# Mutating a minibinder against a YhcG N-terminal domain-containing protein

The target was a bacterial YhcG N-terminal domain-containing protein: MTTYIDEIRGILASARQNAFNAVNTAMVEAYWLIGKRIIEQEQHGEDRAVYGEGILKELSKALTTEFGRGFSYANLRNFRQFYLTYRDDKICYTLCSKLAWSQYKYFLLS

The starting binder was: QEYRLGGYTIKKLRILAKMMFNAFLEELGIDPDSDDEELLKAAYEKFKDENLSPEELAVGKKIAEIKKEKGFEAALEYFQEVLRAQ

Computed backbone of the complex, before any changes:
């Protein structure tokens, strides 16, 4: 019999994976919210595409200065696109939910 | 562009996968815009190892082989068959 010990191993492994997934989930939700706020800022300005580009370049400079890597202009465009792609889905509250994550796992292509 | 997996377009799944990997890179302290291809490749393999079972990794390898040999559409069809079998 190792069923008792195997069950405890399973509990620990699940807890460690959940903690890891929770951090990733929090960051992905932050990316969506950053994208949302960028779109909201663009809507305050004149209806100009150039204005939106300027916002991202200024934001990139400010965030890189304060927080370091991860906030390049290209990455902020990705956050903006992420929000636009998922803005109409309730998946925002379940973006890293078991449903989307389960289906996405098989599509890990680079 | 209208290819789908489990109710999601490929476009939606691709950007979600990108965001998940971006979060993983940040956890490792790796710049997502790094031009160090070997570093990013190693991080991606680690990402897969931490998120996929050995069975899922084997499916991923098969998908990559089919895509290389027969193209994207054949790889997608195989993936859809795998999803239906579950």
């Amino acid at each position: 019999m190792t069923t008792y010990i195997d069950e405890i191993r399973g509990i620990l492994a699940s807890a460690r994976q959940n903690a890891f997934n929770a951090v990733n989930t929090a960051m992905v939700e932050a990316y969506w919210l950053i994208g949302k706020r960028i779109i909201e800022q663009e809507q305050h300005g004149e209806d100009r595409a150039v204005y939106g580009e300027g916002i991202l370049k200024e934001l990139s400079k400010a965030l890189t200065t304060e927080f370091g890597r991860g906030f390049s202009y290209a990455n902020l465009r990705n956050f903006r696109q992420f929000y636009l792609t998922y803005r109409d889905d309730k998946i925002c509250y379940t973006l890293c939910s078991k449903l989307a994550w389960s289906q996405y796992k098989y599509f890990l292509l680079s | 562009q209208e290819y789908r997996l489990g109710g999601y377009t490929i476009k939606k799944l691709r950007i979600l996968a990108k965001m998940m990997f971006n979060a993983f890179l940040e956890e490792l302290g790796i710049d997502p815009d790094s031009d160090d291809e070997e570093l990013l490749k190693a991080a991606y393999e680690k990402f897969k190892d931490e998120n996929l079972s050995p069975e899922e990794l084997a499916v991923g390898k098969k998908i990559a082989e089919i895509k290389k040999e027969k193209g994207f559409e054949a790889a997608l069809e195989y993936f859809q068959e795998v999803l239906r079998a579950q």

All structures and binding effects were computed, not measured, and may be mistaken.

## p.Leu5Phe, p.Leu13Ala and p.Asn51Ile

Together, p.Leu5Phe, p.Leu13Ala and p.Asn51Ile left predicted binding about level with the starting binder, which remained the template, the best design so far. Shortening binder Leu13 gave up packing against target Tyr104 and Phe107, while the new Phe5 only grazed target Gln103 and Ile51 still met target Trp101. Gains and losses may have cancelled.

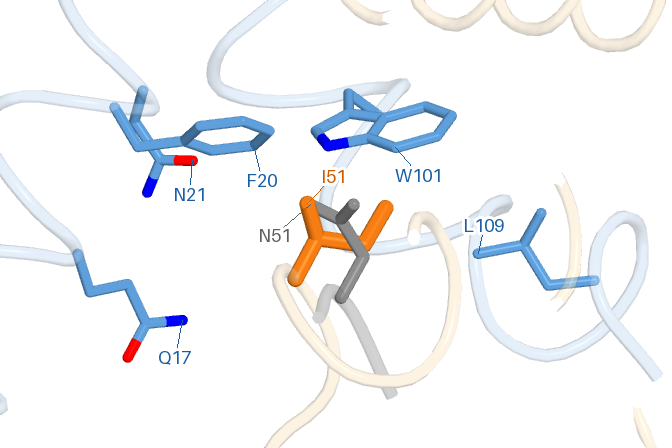
p.Asn51Ile, with the old side chain gray, the new one orange, and target residues including Phe20 and Trp101 blue. In every panel, a dashed line is a polar contact in that particular model; the text counts only contacts that most of the models share.

## p.Ala23Gln

The mutation p.Ala23Gln was predicted to diminish binding greatly. Alanine, in the binder's first helix, had rested against target Asn24, but the mutant could not be placed reliably. Glutamine probably needed more room than was available.

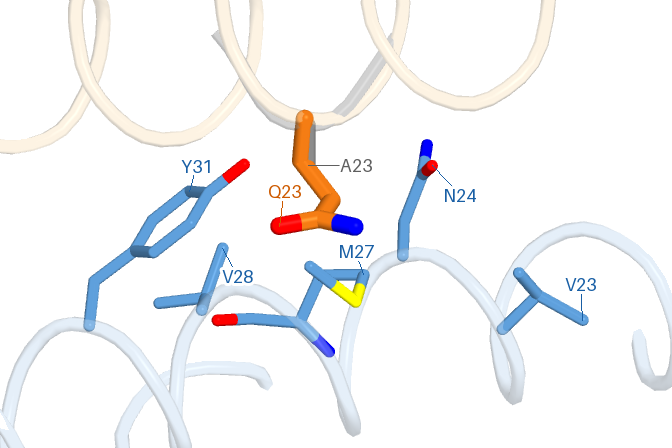
p.Ala23Gln laid onto the template's pose, near target Asn24, Met27 and Tyr31.

## p.Ala23Phe

With p.Ala23Phe, the predicted effect was again strongly negative, and no dependable pose emerged. Both a polar and an aromatic replacement had now fared badly beside target Asn24, suggesting that size mattered more than polarity.

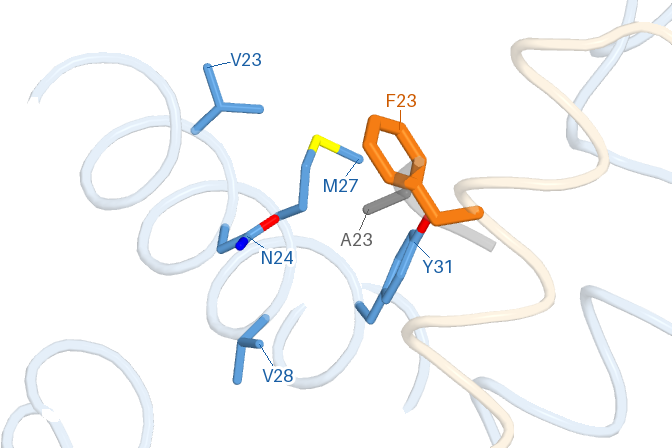
p.Ala23Phe beside target Asn24, Met27 and Tyr31.

## p.Lys12Met

The predicted effect of p.Lys12Met was large and negative. This first-helix lysine had lain against target Thr85 and Tyr86, with a backbone hydrogen bond to Tyr86 and a salt bridge to Asp89. Methionine offered a long chain without the charge, so losing the salt bridge may explain why the mutant's placement became uncertain.

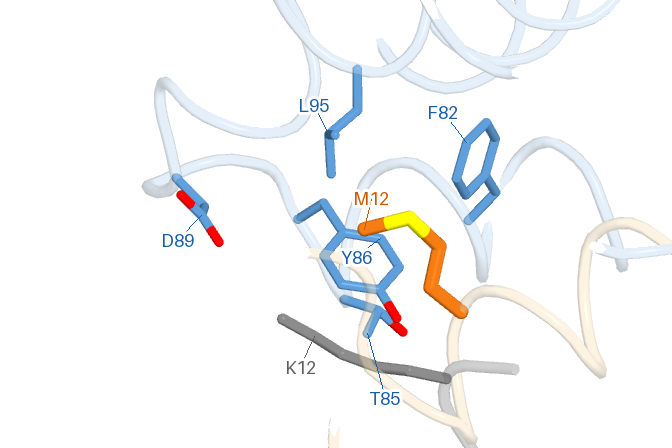
p.Lys12Met with target Thr85, Tyr86 and Asp89.

## p.Ala23Glu, p.Leu52Met and p.Glu56Asp

Combining p.Ala23Glu, p.Leu52Met and p.Glu56Asp was predicted to diminish binding sharply, leaving no trustworthy complex. Binder Leu52, in a loop, had touched target Lys105, which also formed a salt bridge with Glu56 of the binder's third helix. Aspartate might have fallen short of that partner, or position 23 might have been crowded again; the causes could not be separated.

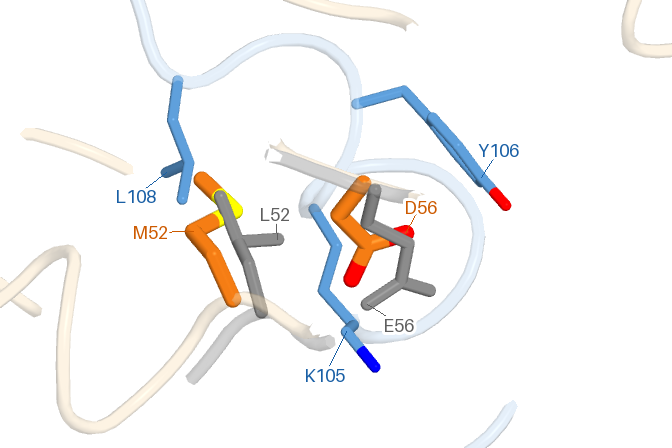
p.Glu56Asp and p.Leu52Met laid onto the template's pose, near target Lys105, Tyr106 and Leu108.

## p.Arg14Phe

For p.Arg14Phe, the predicted effect was neutral, and the template stayed. Both side chains reached from the first helix to target Phe107, so an aromatic ring apparently offered no net advantage over arginine.

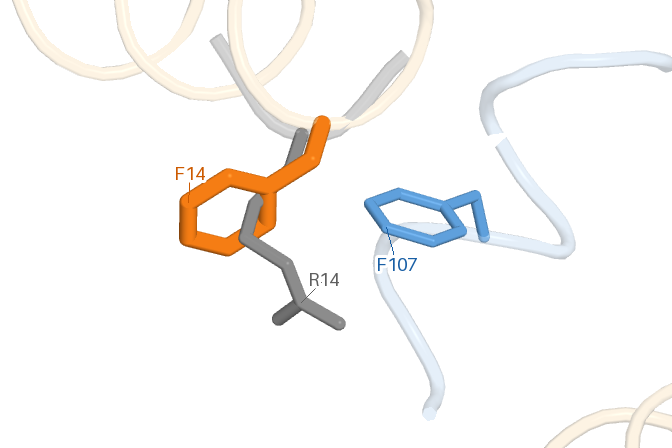
p.Arg14Phe next to target Phe107.

## p.Leu52Tyr

The loop mutation p.Leu52Tyr was predicted to diminish binding. Leucine had leaned on target Lys105, whereas the mutant's position was unreliable. Tyrosine's larger, rigid ring may have fitted poorly there.

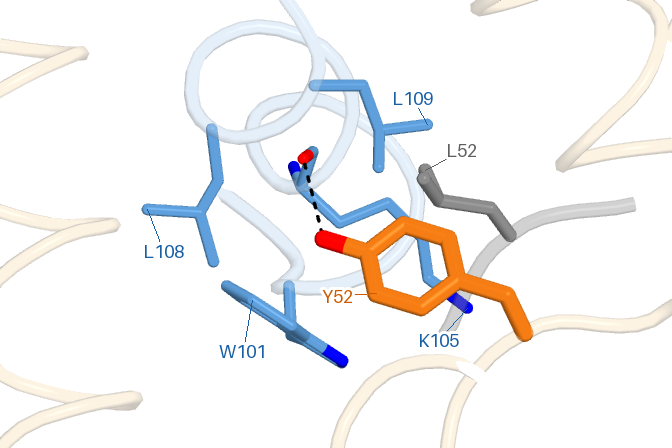
p.Leu52Tyr near target Trp101, Lys105 and Leu108.

## p.Ala17Ile

The mutation p.Ala17Ile was predicted to boost binding, and this mutant became the template. Alanine in the first helix had touched only target Tyr104; isoleucine instead reached Trp101, Lys105, Leu108 and Leu109, plausibly filling a largely hydrophobic patch. The pose also shifted: binder Ile10 and Arg14 left target Phe107, while binder Ile10 and Leu13 met target Leu108.

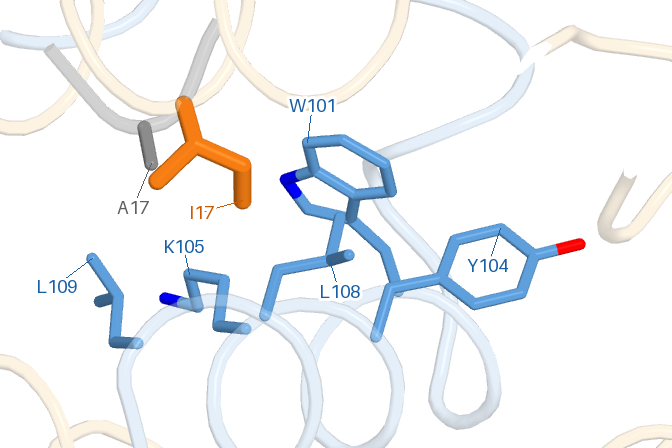
p.Ala17Ile among target Trp101, Tyr104, Lys105, Leu108 and Leu109.

## p.Glu26Arg

Predicted binding hardly moved with p.Glu26Arg, which was not kept. Arginine preserved this first-helix position's hydrogen bond to target Tyr31, added bonds to the backbone of target Arg69 and Gly70, and touched Phe71. Losses elsewhere, including binder Leu16 against target Trp101, may have offset those gains.

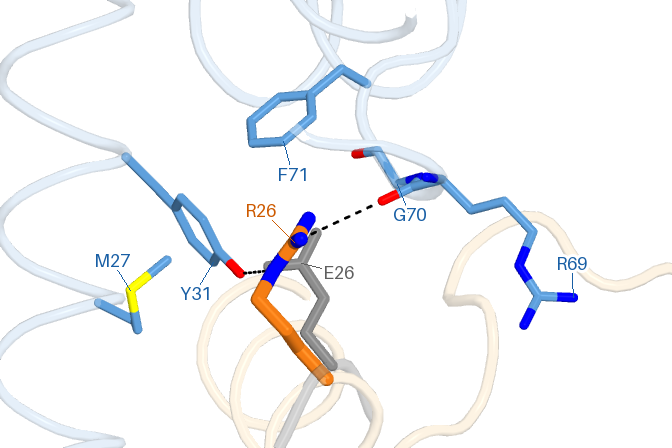
p.Glu26Arg with target Tyr31, Arg69, Gly70 and Phe71.

## p.Asp31Ala

Likewise, p.Asp31Ala had little predicted effect and was set aside. Alanine in this binder loop lay against target Arg69 just as aspartate had, suggesting that the negative charge contributed little despite its positive neighbour.

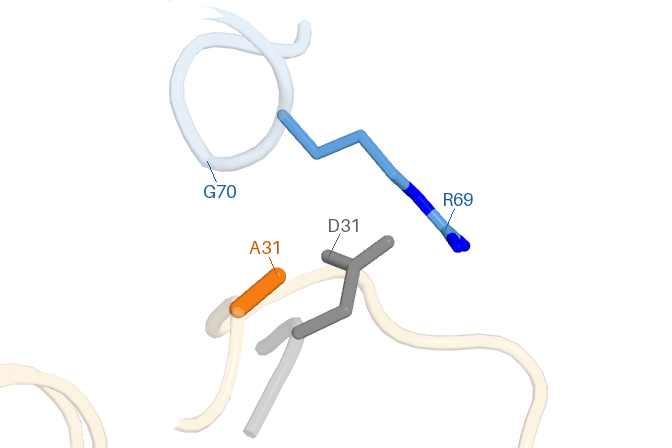
p.Asp31Ala beside target Arg69 and Gly70.

## p.Ile15His

A strongly negative predicted effect followed p.Ile15His. Isoleucine had seated the first helix against target Phe82 and Thr85, and the mutant found no convincing placement. Histidine's flat, polar ring was probably a poor substitute for a branched hydrocarbon.

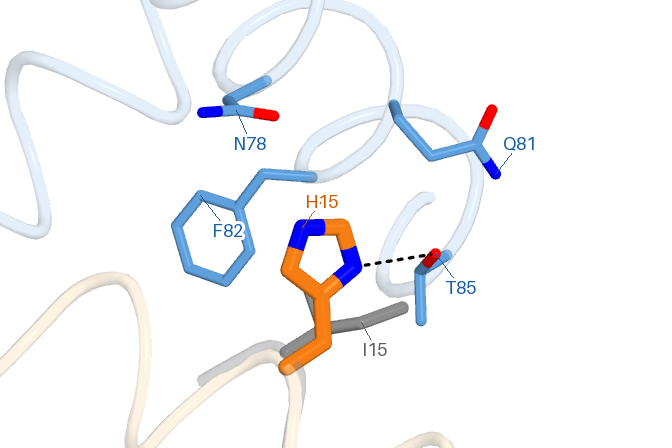
p.Ile15His facing target Gln81, Phe82 and Thr85.

## p.Phe24Ile

The mutation p.Phe24Ile was predicted to diminish binding. Isoleucine kept this first-helix position's contact with target Phe20 and added Trp101. However, binder Leu13, Leu16 and Ile17 lost their respective contacts with target Leu108, Trp101 and Leu109, so the local gain may have cost packing along the helix.

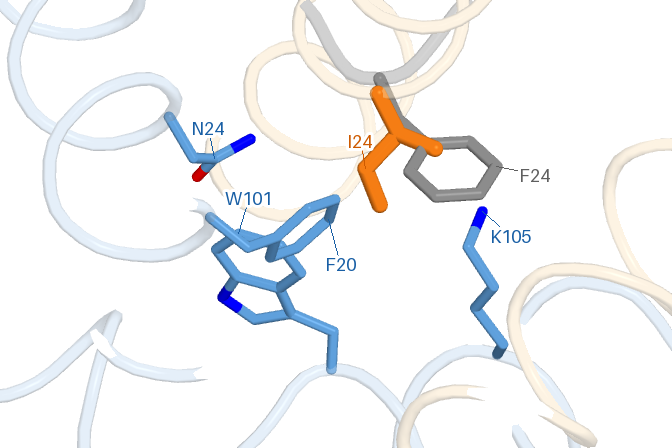
p.Phe24Ile with target Phe20 and Trp101.

## p.Ala23Pro

For p.Ala23Pro, the predicted effect was severely negative. In the current template, alanine had nestled against target Asn24 and Tyr31; with proline, the complex was uncertain. The ring may have crowded this spot and, lacking a backbone amide hydrogen, also disturbed the helix.

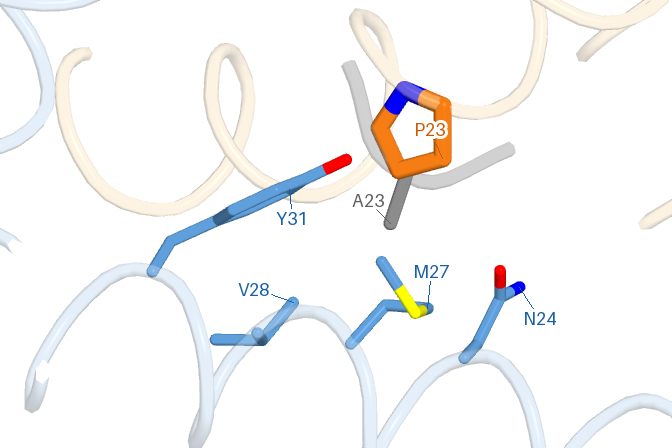
p.Ala23Pro near target Asn24 and Tyr31.

## p.Met20Glu

Introducing p.Met20Glu was predicted to diminish binding greatly, and no reliable pose remained. This first-helix methionine had contacted target Val28 and Trp101, with a backbone hydrogen bond to Asn24. Burying a charge among such nonpolar groups was likely costly.

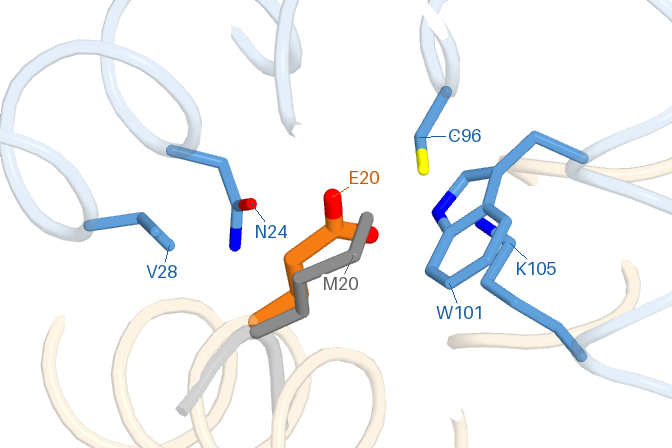
p.Met20Glu laid onto the template's pose, near target Asn24, Val28 and Trp101.

## p.Leu83Thr

The predicted effect of p.Leu83Thr was negligible, so the template stood. Leucine in the fourth helix had rested on target Tyr104, whereas threonine merely brushed Gln103 and Tyr106. That hydrophobic contact seemed dispensable, perhaps because binder Leu52 and Glu56 gained packing elsewhere.

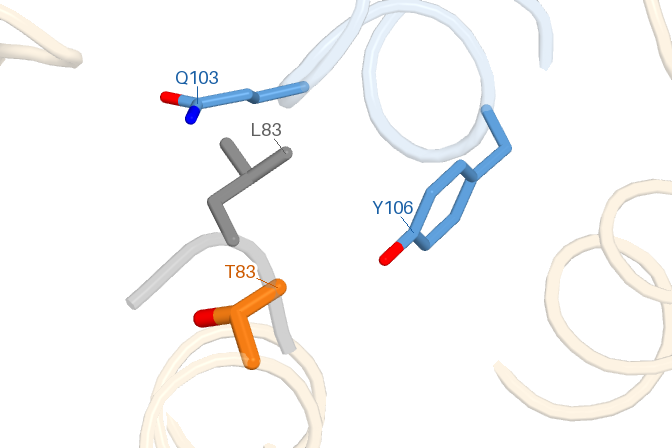
p.Leu83Thr near target Gln103 and Tyr106, with the template laid onto the mutant's pose.

## p.Lys61Leu

With p.Lys61Leu came a large negative predicted effect and an unreliable pose. Yet this third-helix lysine had only skimmed target Tyr106, so its contacts did not explain the result.

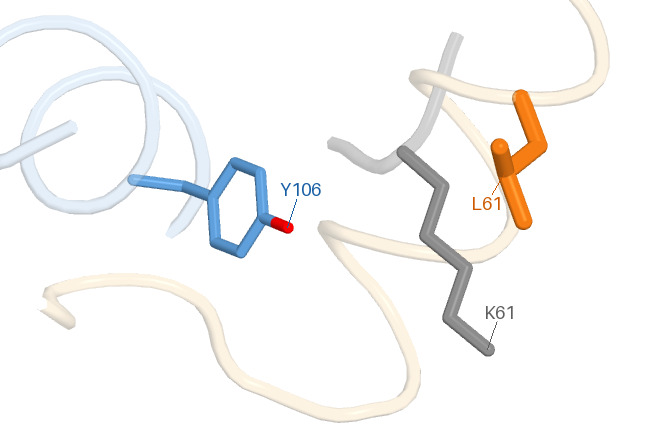
p.Lys61Leu laid onto the template's pose, beside target Tyr106.

## p.Ala23Val, p.Phe47Glu and p.Leu57Met

Together, p.Ala23Val, p.Phe47Glu and p.Leu57Met were predicted to diminish binding steeply, and the mutant could not be positioned with confidence. Binder Ala23 had met target Asn24 and Tyr31, second-helix Phe47 had covered target Lys105 and Leu109, and third-helix Leu57 had touched target Tyr106. Crowding at position 23 and loss of the aromatic ring were both plausible causes, but neither was isolated.

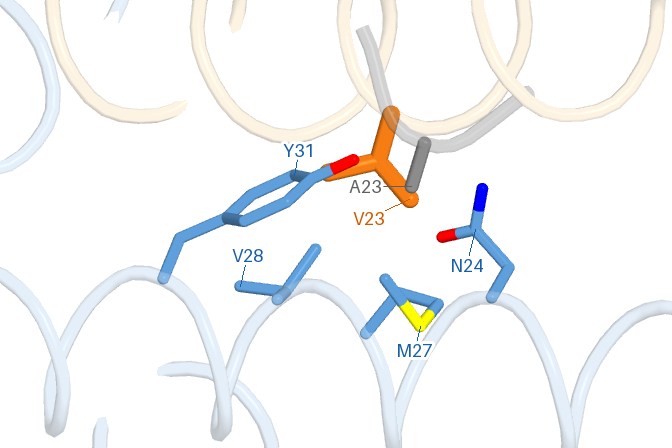
p.Ala23Val laid onto the template's pose, near target Asn24, Met27 and Tyr31.

## p.Glu27Gln

The predicted effect of p.Glu27Gln was positive, making this mutant the template. Near the end of the first helix, glutamate had touched target Phe20 and Val23 and hydrogen-bonded to the backbone of Asn24. Glutamine kept that packing, added target Met27, and bonded to the Phe20 backbone instead. A neutral amide, able to donate a hydrogen bond, probably suited this nonpolar surface better.

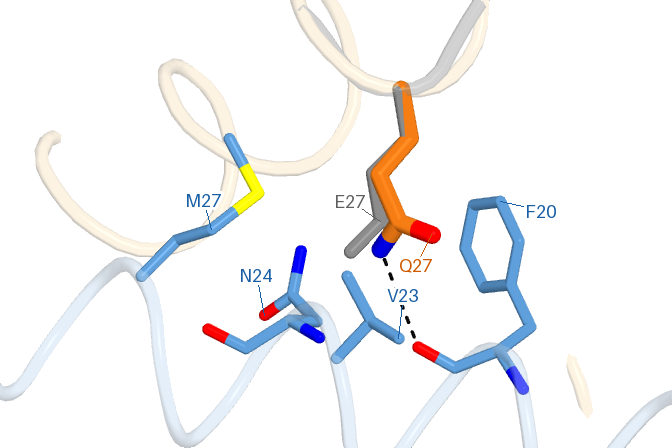
p.Glu27Gln with target Phe20, Val23, Asn24 and Met27.

## p.Ile17Val, p.Glu50Arg and p.Ala64Glu

The combination of p.Ile17Val, p.Glu50Arg and p.Ala64Glu was predicted to boost binding and was carried forward. Valine retained isoleucine's contacts with target Trp101, Leu108 and Leu109. In a binder loop, Glu50 had scarcely reached target Gln17, while Arg50 met target Phe20 and made a backbone hydrogen bond to Lys105. In the third helix, Ala64 had lacked a steady partner, while Glu64 hydrogen-bonded to target Tyr106 and lay against it and Ser110. A broader interface may have helped, but no single mutation could be credited.

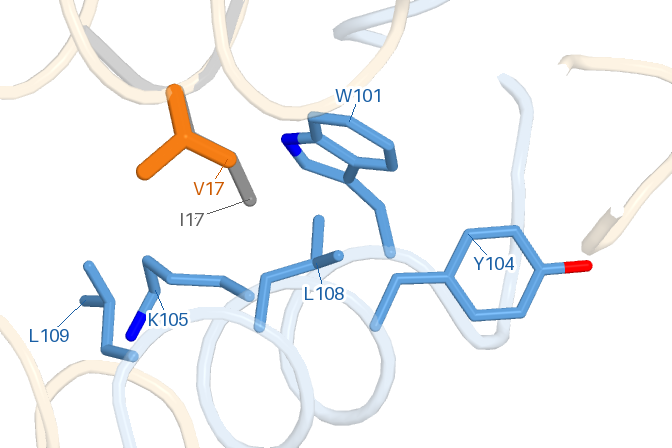
p.Ile17Val among target Trp101, Leu108 and Leu109.

## p.Ala17Val, p.Glu27Gln, p.Glu50Arg and p.Ala64Glu together

The best design overall carried these four changes from the start. It was predicted to bind far better than the starting binder, with a confidently modelled interface.

Its sequence was: QEYRLGGYTIKKLRILVKMMFNAFLEQLGIDPDSDDEELLKAAYEKFKDRNLSPEELAVGKKIEEIKKEKGFEAALEYFQEVLRAQ

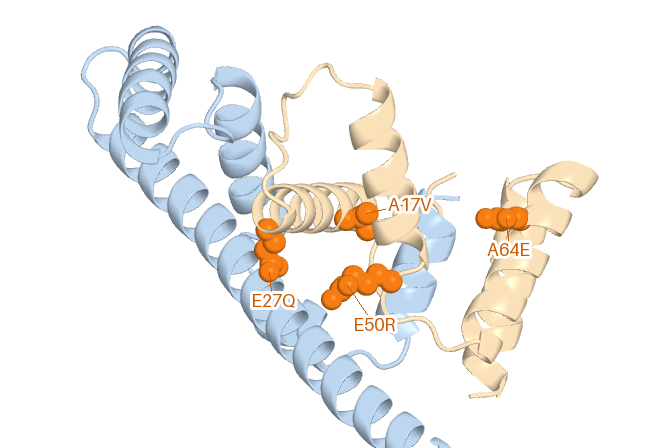
The whole final complex, with the target pale blue, the binder pale orange, and side chains that differ from the start as orange spheres.

The predictions favored a hydrophobic face on the binder's first helix: Ile15, Leu16 and Met19 around target Phe82, Met20 against target Val28 and Trp101, and isoleucine or valine at position 17 against target Trp101, Leu108 and Leu109. They also favored lysine at position 12 opposite target Asp89, a small alanine at 23, and phenylalanine at 24 and neutral glutamine at 27 beside target Phe20. Binder Arg50 and Glu64 extended the interface, though they were favored only as a set with Val17.

Binder positions 14, 26, 31 and 83 tolerated the replacements tried. The predictions argued against larger side chains or proline at 23, histidine at 15, a negative charge at 20, loss of the charge at 12, tyrosine at 52 and, for unclear reasons, leucine at 61.